# Side-chain swaps in a minibinder for a Nesterenkonia TIGR03085 family protein

The starting design was an 82-residue minibinder directed at a TIGR03085 family metal-binding protein from Nesterenkonia. All structures and outcomes described here are predictions from a structural model and have not been verified by experiment.

Target sequence: MAPAARTTTAAVERAVLARVLEEAGPEAPTLCAGWDAQDLAAHLVMRDGHLDLLARRRIPTPGAHFRGEPPAEGVLDFGDLLERFAAGAPRWSPARIGPVDEAMNTLEFFVHAEDVLRAGAEAPSPRRDLDPAVEARLWSFAAKTLFLVAARSQHLRVAWVSPGFGAVTHGRRRDPLQIVEGAPGELVLRAFGRGQVADVTVREV

Starting design: DSDDELFEIFKKYAALILSDDDDDDDQVDSILSFARENGASDEFIEKLPKLLSDPDIKFVLYFMMYMMPPEEFMDFLDKLVQ

Modelled complex:
């Protein structure tokens, strides 16, 4: 019996995002400013680097659907966009080049799935159960990179605390201290400016 | 061998999608160009090179520019320079 092929963390979150978009439909709102679900799907297919689609101008312009612009002739519809995205990036795609790209894709697909699921919410939504490897990937990447930039953008010293994963502090000693505690995905959402819908506890010291 | 050639071709197309040329200094130029194209003032642009001299901040901003709608990125960038 041959061992089963391992599914990457990016592939796990790609499948989630594809399902979430399919269930939401093309007109569904997202937390991405100026993009509905069809615009987000177009963005994702464009980012996968399908050279045939790019060369033939088959990918709609992200944002155009939200603005009510009629589709250009020959562009893929929502169902075709989702089919292409769900099938995965082309073999030669830049999205498949390295382990940093894998982590960045995991984070991007995670955030965009939540951008659809939490659209229209005025308070934190219930968390979905994340694949443990995905959750670990979100923590390890964000703790070294994203959380630094988020603290800097707010001019705060921030202690990012995730029970079971760790804690990191970023920012200047002179800046006011804020303690932000939550699951890794919720901290990522807050760091990306989705704090209104992120399930975190914030304490100022 | 022929796979190696295709791989190098894909790397060139990826660079065109994500950035202009080859290295870390091109990421700075890409962010500056993006900001200008999206309405940043000359005064705002003058603040960016010092910020972008931090390679961790540059890397994260380049990633965010890549993944989010232009107006969201510009809002985040504006907060970062204040």
């Amino acid at each position: 019996m041959a061992p089963a092929a391992r599914t990457t963390t990016a592939a796990v979150e790609r499948a989630v995002l594809a399902r979430v978009l399919e269930e939401a439909g093309p007109e569904a709102p997202t937390l991405c400013a100026g993009w509905d679900a069809q615009d987000l799907a177009a963005h994702l297919v464009m980012r996968d680097g399908h050279l045939d689609l790019l060369a033939r101008r088959r990918i709609p312009t992200p944002g155009a659907h939200f603005r009510g612009e009629p589709p250009a002739e020959g562009v893929l519809d929502f169902g075709d966009l989702l089919e292409r995205f769900a099938a995965g990036a082309p073999r030669w795609s830049p999205a498949r080049i390295g382990p940093v790209d894998e982590a960045m894709n995991t984070l991007e697909f995670f955030v965009h799935a939540e951008d659809v699921l939490r659209a229209g919410a005025e308070a934190p939504s219930p968390r979905r159960d994340l694949d443990p490897a995905v959750e670990a990937r979100l923590w390890s990447f964000a703790a070294k990179t994203l959380f630094l930039v988020a603290a800097r953008s707010q001019h705060l010293r921030v202690a990012w605390v995730s029970p079971g994963f760790g804690a990191v502090t970023h920012g200047r000693r002179r800046d006011p201290l804020q303690i932000v505690e939550g699951a890794p995905g919720e901290l990522v959402l807050r760091a990306f400016g989705r704090g209104q819908v992120a399930d975190v506890t914030v304490r100022e010291v | 061998d022929s796979d190696d050639e295709l791989f190098e071709i894909f790397k060139k197309y990826a660079a065109l999608i994500l950035s202009d040329d080859d290295d870390d200094d091109d990421q700075v130029d890409s962010i500056l160009s993006f900001a200008r194209e999206n309405g940043a003032s000359d005064e705002f642009i003058e603040k960016l090179p010092k910020l972008l001299s931090d390679p961790d901040i540059k890397f994260v901003l380049y990633f965010m520019m890549y993944m989010m709608p232009p107006e969201e990125f510009m809002d985040f960038l504006d907060k970062l320079v204040q």

The binder sat on the target through helix 4, helix 5 and the loop between them. In helix 4, I57 and V60 lay against a target patch formed by T145, L146, V149 and R152, while F59 and F63 covered target V100, M104, L107 and F141. Binder M64, M67 and M68 gathered around target F192. M67 also touched target E108 and V111, and its backbone hydrogen-bonded to H43 and H112.

In the binder's loop, P69 rested on target C32, A33 and W35. In helix 5, E72 formed a hydrogen bond to the backbone of target A33 and a salt bridge with R194. Binder F76 and L80 together covered target V149, R152 and S153, and K79 made a backbone hydrogen bond with target H155.

## 1. L18A

The L18A variant showed improved predicted binding relative to the starting design. Position 18 lies in binder helix 1, and neither leucine nor alanine made a lasting contact with the target. The contacts therefore did not explain the gain, although a smaller, helix-favoring residue may have acted through the binder's own fold. The swap was carried forward.

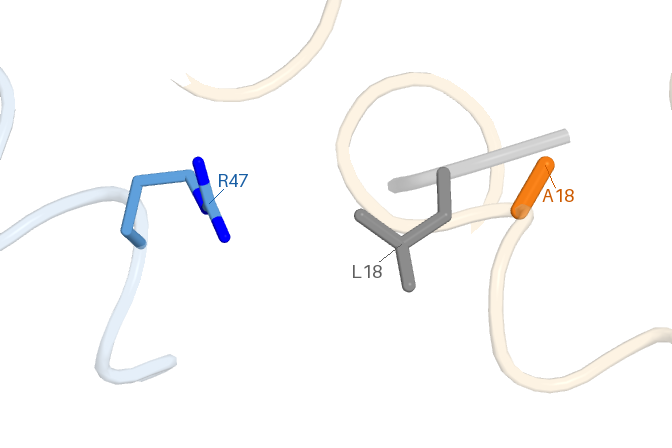
L18A near target R47, with the old side chain in gray, the new one in orange and the target in blue. Here and below, any dashes link polar atoms that lie close in one sampled model; the discussion ignores those that don't recur across predictions.

## 2. L80I

Against the target, the L80I variant was predicted to perform worse than the best design so far. In binder helix 5, leucine had touched target V149, R152 and S153, whereas isoleucine reached only the last two. The binder shifted, E72 lost its packing against target C32 and A33, and K79 lost its backbone hydrogen bond with target H155. Isoleucine branches closer to the backbone than leucine, and that shape may have seated the helix less well. L80 was retained.

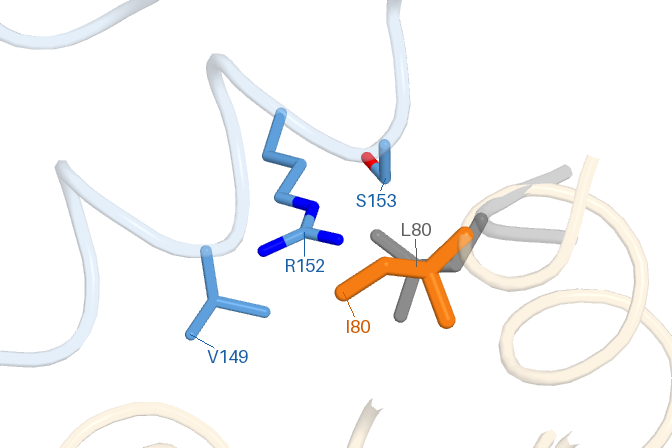
L80I with target V149, R152 and S153.

## 3. F7N

With F7N, the modelled interaction was likely better than that of the best design so far. The swap replaced an aromatic ring in binder helix 1 with a small polar amide. Neither side chain engaged the target consistently, so the contacts offered no reason for the improvement. F7N was kept alongside L18A.

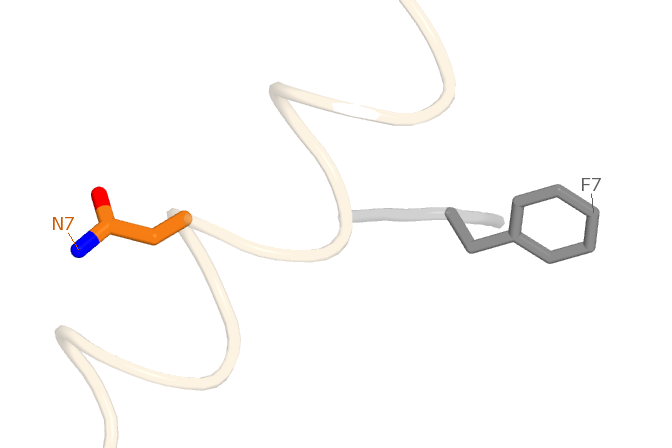
F7N, with the old binder laid onto the new pose and no target residue close enough to draw.

## 4. F63Y

For F63Y, the predicted change in binding was a decrease. Phenylalanine in binder helix 4 had lain against target M104, L107 and E108. Tyrosine kept M104 and formed a hydrogen bond with target D101, but gave up the other two contacts. Nearby, binder M67 gained target M104 and lost V111. The added hydroxyl thus found a polar partner at the apparent cost of ring packing, and the swap was not adopted.

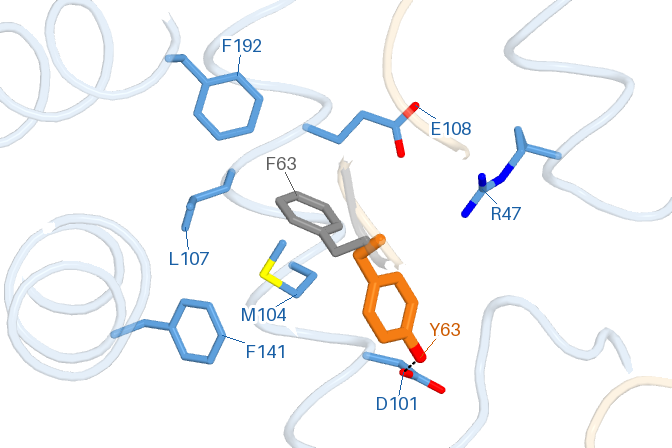
F63Y with surrounding target residues, including D101, M104, L107 and E108.

## 5. V60T

The V60T variant showed stronger computed binding than the best design so far. Valine in binder helix 4 had contacted target T145, L146 and V149, and threonine kept T145 and V149. The binder settled into a shifted position in which I57 reached target L148 and M64 took up L146.

Threonine has nearly the shape of valine, with a hydroxyl in place of one methyl group. No hydrogen bond to the target appeared for that hydroxyl, so the gain may have come from the new packing of its neighbors. The swap was carried forward, giving F7N/L18A/V60T.

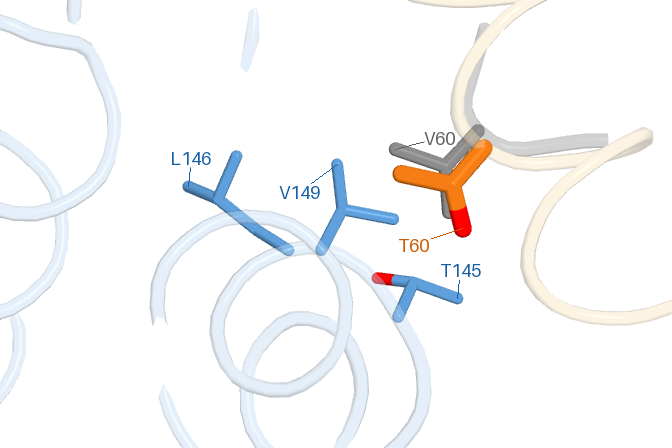
V60T with target T145, L146 and V149.

## 6. D54H

Against the target, the D54H variant was predicted to perform far worse than the best design so far. D54, in the binder loop preceding helix 4, had no persistent target contact, yet with histidine there the complex could not be modelled reliably. No lost contact of its own accounted for this. Aspartate often stabilizes the start of a helix, so the loss of that role or of the negative charge may have mattered. D54 was retained.

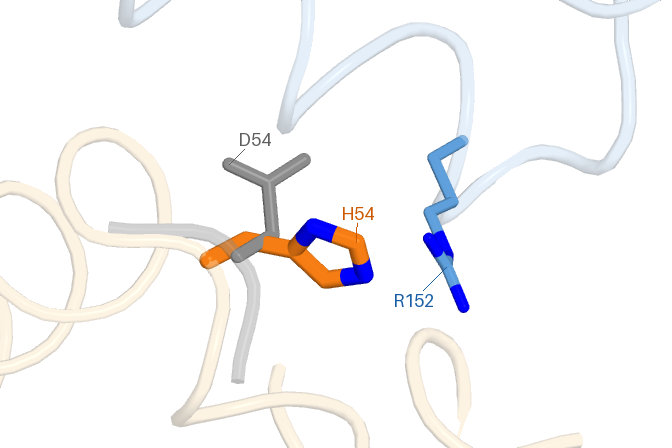
D54H with target R152.

## 7. M67Y

With M67Y, the modelled interaction was likely far worse than that of the best design so far. Methionine in binder helix 4 had fitted against target L107, E108 and F192, with a backbone hydrogen bond to H112. The tyrosine variant had no dependable placement on the target. A plausible reading is that this site accommodated a flexible, unbranched chain but not a rigid ring with a polar tip. The swap was discarded.

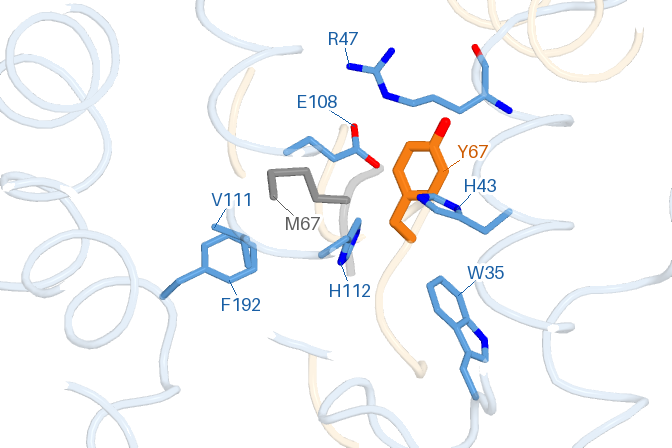
M67Y laid onto the earlier design's pose, with target residues including E108, V111, H112 and F192.

## 8. V28A

For V28A, predicted binding was essentially unchanged. Position 28, in binder helix 2, stayed out of regular contact with the target as either valine or alanine. A contact appeared elsewhere, between binder Y13 and target M46, but brought no clear benefit. The design kept V28.

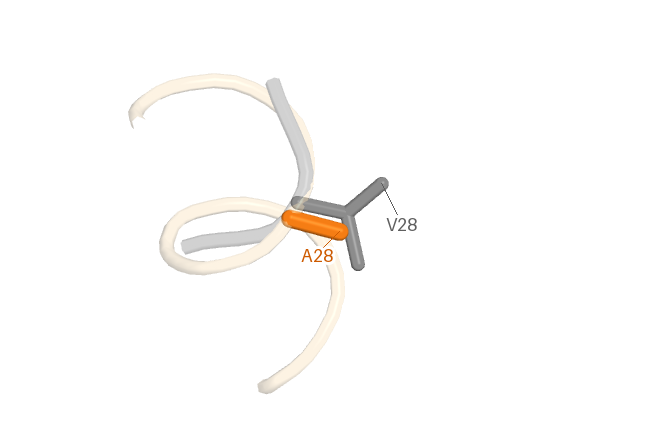
V28A, with no target residue close enough to draw.

## 9. E72P

The E72P variant showed greatly reduced predicted binding. Glutamate in binder helix 5 had rested against target A33, hydrogen-bonded to its backbone and formed a salt bridge with R194. With proline, the model could not position the binder with confidence. Proline can supply neither polar interaction, and it also constrains the backbone and lacks an amide hydrogen. Either the lost anchor or a distorted helix could have caused the decline, and E72 was retained.

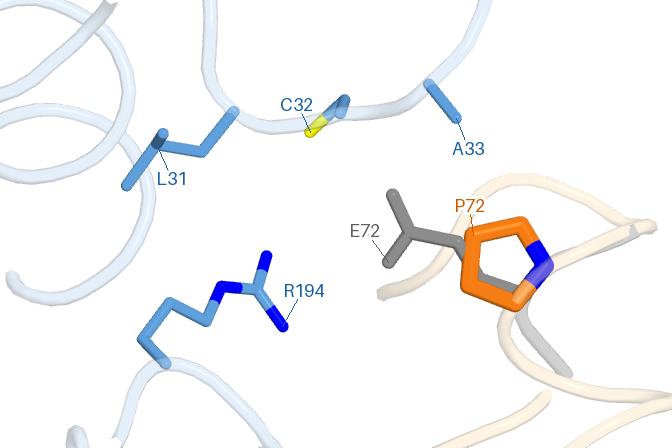
E72P with target L31, C32, A33 and R194.

## 10. A14H

Against the target, the A14H variant was predicted to perform on par with the best design so far. Alanine in binder helix 1 had no sustained target contact, and the larger, more polar histidine acquired none. The extra bulk appeared to be tolerated without being useful, and the swap was not kept.

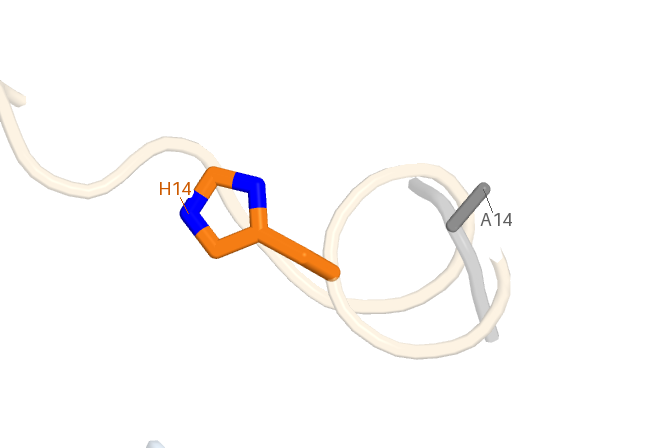
A14H, with no target residue near enough to be shown.

## 11. A18E

With A18E, the modelled interaction was likely about equal to that of the best design so far. Glutamate, like leucine and alanine before it at this helix 1 position, formed no stable contact with the target. Because alanine and glutamate fared alike, the gain in step 1 may have reflected the removal of leucine more than a need for a small residue. A18 remained in place.

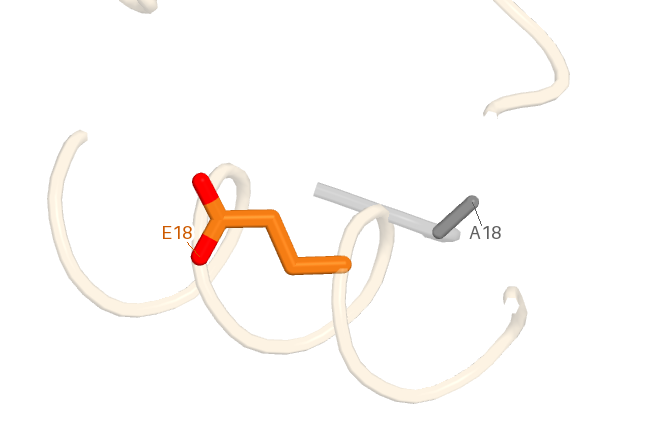
A18E, with the old binder laid onto the new pose and no target residue within drawing range.

## 12. F63Y

For F63Y, now made in a design carrying V60T, there was no appreciable change in predicted binding. Phenylalanine here had contacted target M104, L107 and F141. Tyrosine again kept only M104 and added a hydrogen bond to target D101. The binder moved, with M67 gaining target M104, F76 gaining A150 and M64 losing F192.

The exchange of packing for a hydrogen bond had been unfavorable in step 4 and was roughly even here, which suggested that its cost depended on how the neighboring residues settled. Tyrosine gave no advantage in either setting, and F63 was retained.

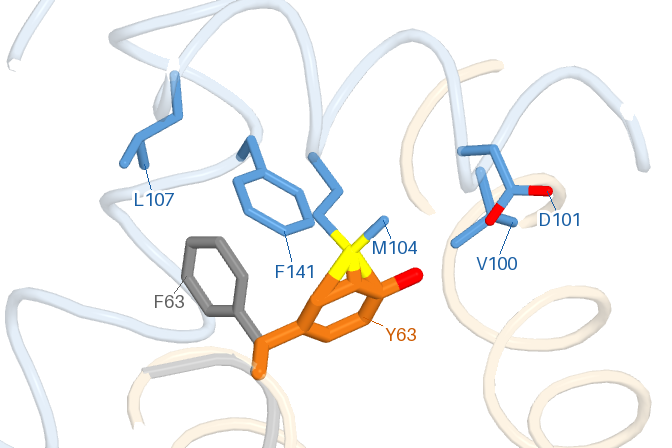
F63Y with target V100, D101, M104, L107 and F141.

## 13. F10Y

The F10Y variant showed about the same computed binding as the best design so far. Phenylalanine in binder helix 1 had touched target L54. With the more polar tyrosine, that contact lapsed and the binder shifted. The absence of a clear penalty suggested that this nonpolar contact contributed little. The design kept F10.

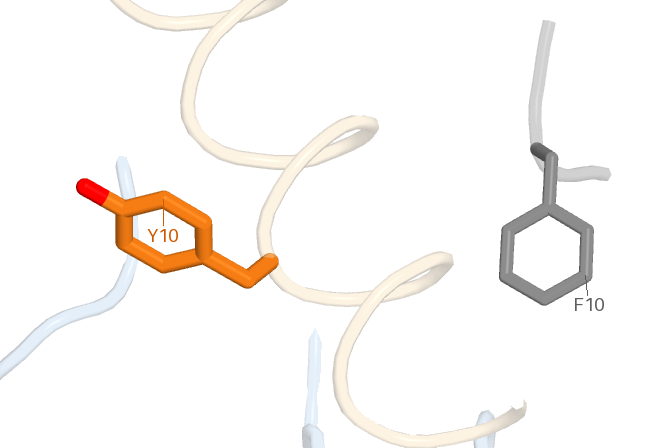
F10Y, with the old binder laid onto the new pose and no target residue close enough to appear.

## 14. E71N

Against the target, the E71N variant was predicted to perform much like the best design so far. Glutamate in binder helix 5 had only grazed target A33, and the shorter, neutral asparagine held no regular contact. Binder P69 also lost its contact with A33. The charge at position 71 thus seemed dispensable, but the swap offered no gain and was not adopted.

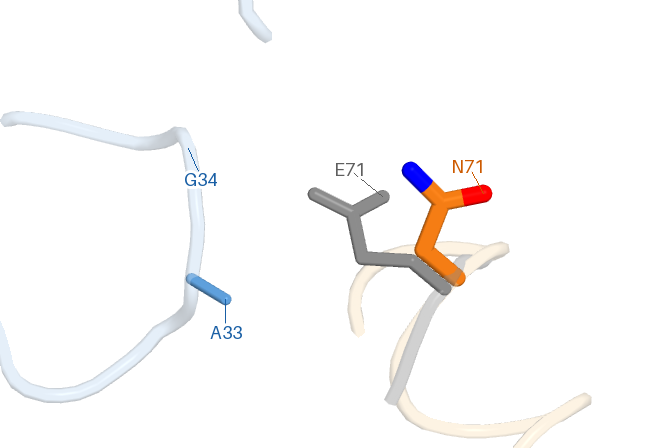
E71N with target A33 and G34.

## 15. Y13F

With Y13F, the modelled interaction was likely equivalent to that of the best design so far. The swap removed a hydroxyl from an aromatic residue in binder helix 1. Neither ring maintained a contact with the target, consistent with the hydroxyl having no role at the interface. Y13 was retained.

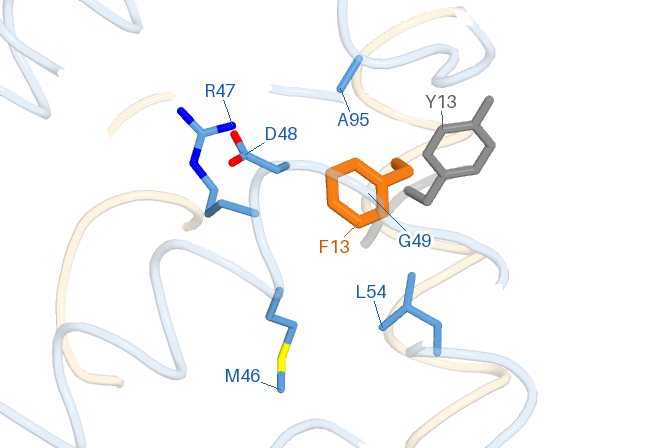
Y13F, with the old binder laid onto the new pose and target residues including M46, R47 and L54.

## The final design

The best design overall was F7N/L18A/V60T, reached in step 5. It was predicted to bind far better than the starting design, and its interface was modelled with confidence. Of its three swaps, only V60T directly contacted the target.

Final design: DSDDELNEIFKKYAALIASDDDDDDDQVDSILSFARENGASDEFIEKLPKLLSDPDIKFTLYFMMYMMPPEEFMDFLDKLVQ

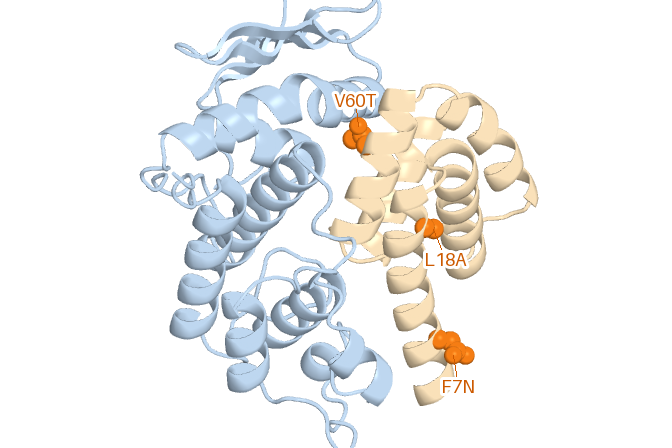
The whole final complex, with the target in pale blue, the binder in pale orange and the side chains that differ from the start as orange spheres.

## What the target wants from a binder

The predictions favored a largely nonpolar face on binder helices 4 and 5, supported by a few polar anchors. Flexible methionine at position 67 suited target L107, E108 and F192, and phenylalanine at 63 suited M104, L107 and F141. Along the target helix bearing V149, threonine was preferred to valine at binder position 60, and leucine to isoleucine at 80. Glutamate at 72 supplied the polar anchor to target A33 and R194. Binder I57, F59, M64, M68, P69, F76 and K79 completed the main interface but were never varied, so their ideal side chains remained unknown.

The predictions argued most strongly against tyrosine at binder position 67, proline at 72 and histidine at 54. Tyrosine at 63 was at best neutral despite its added hydrogen bond. Away from the interface, the model favored asparagine over phenylalanine at 7 and alanine over leucine at 18, where glutamate served about as well, while the swaps at 10, 13, 14, 28 and 71 made little predicted difference.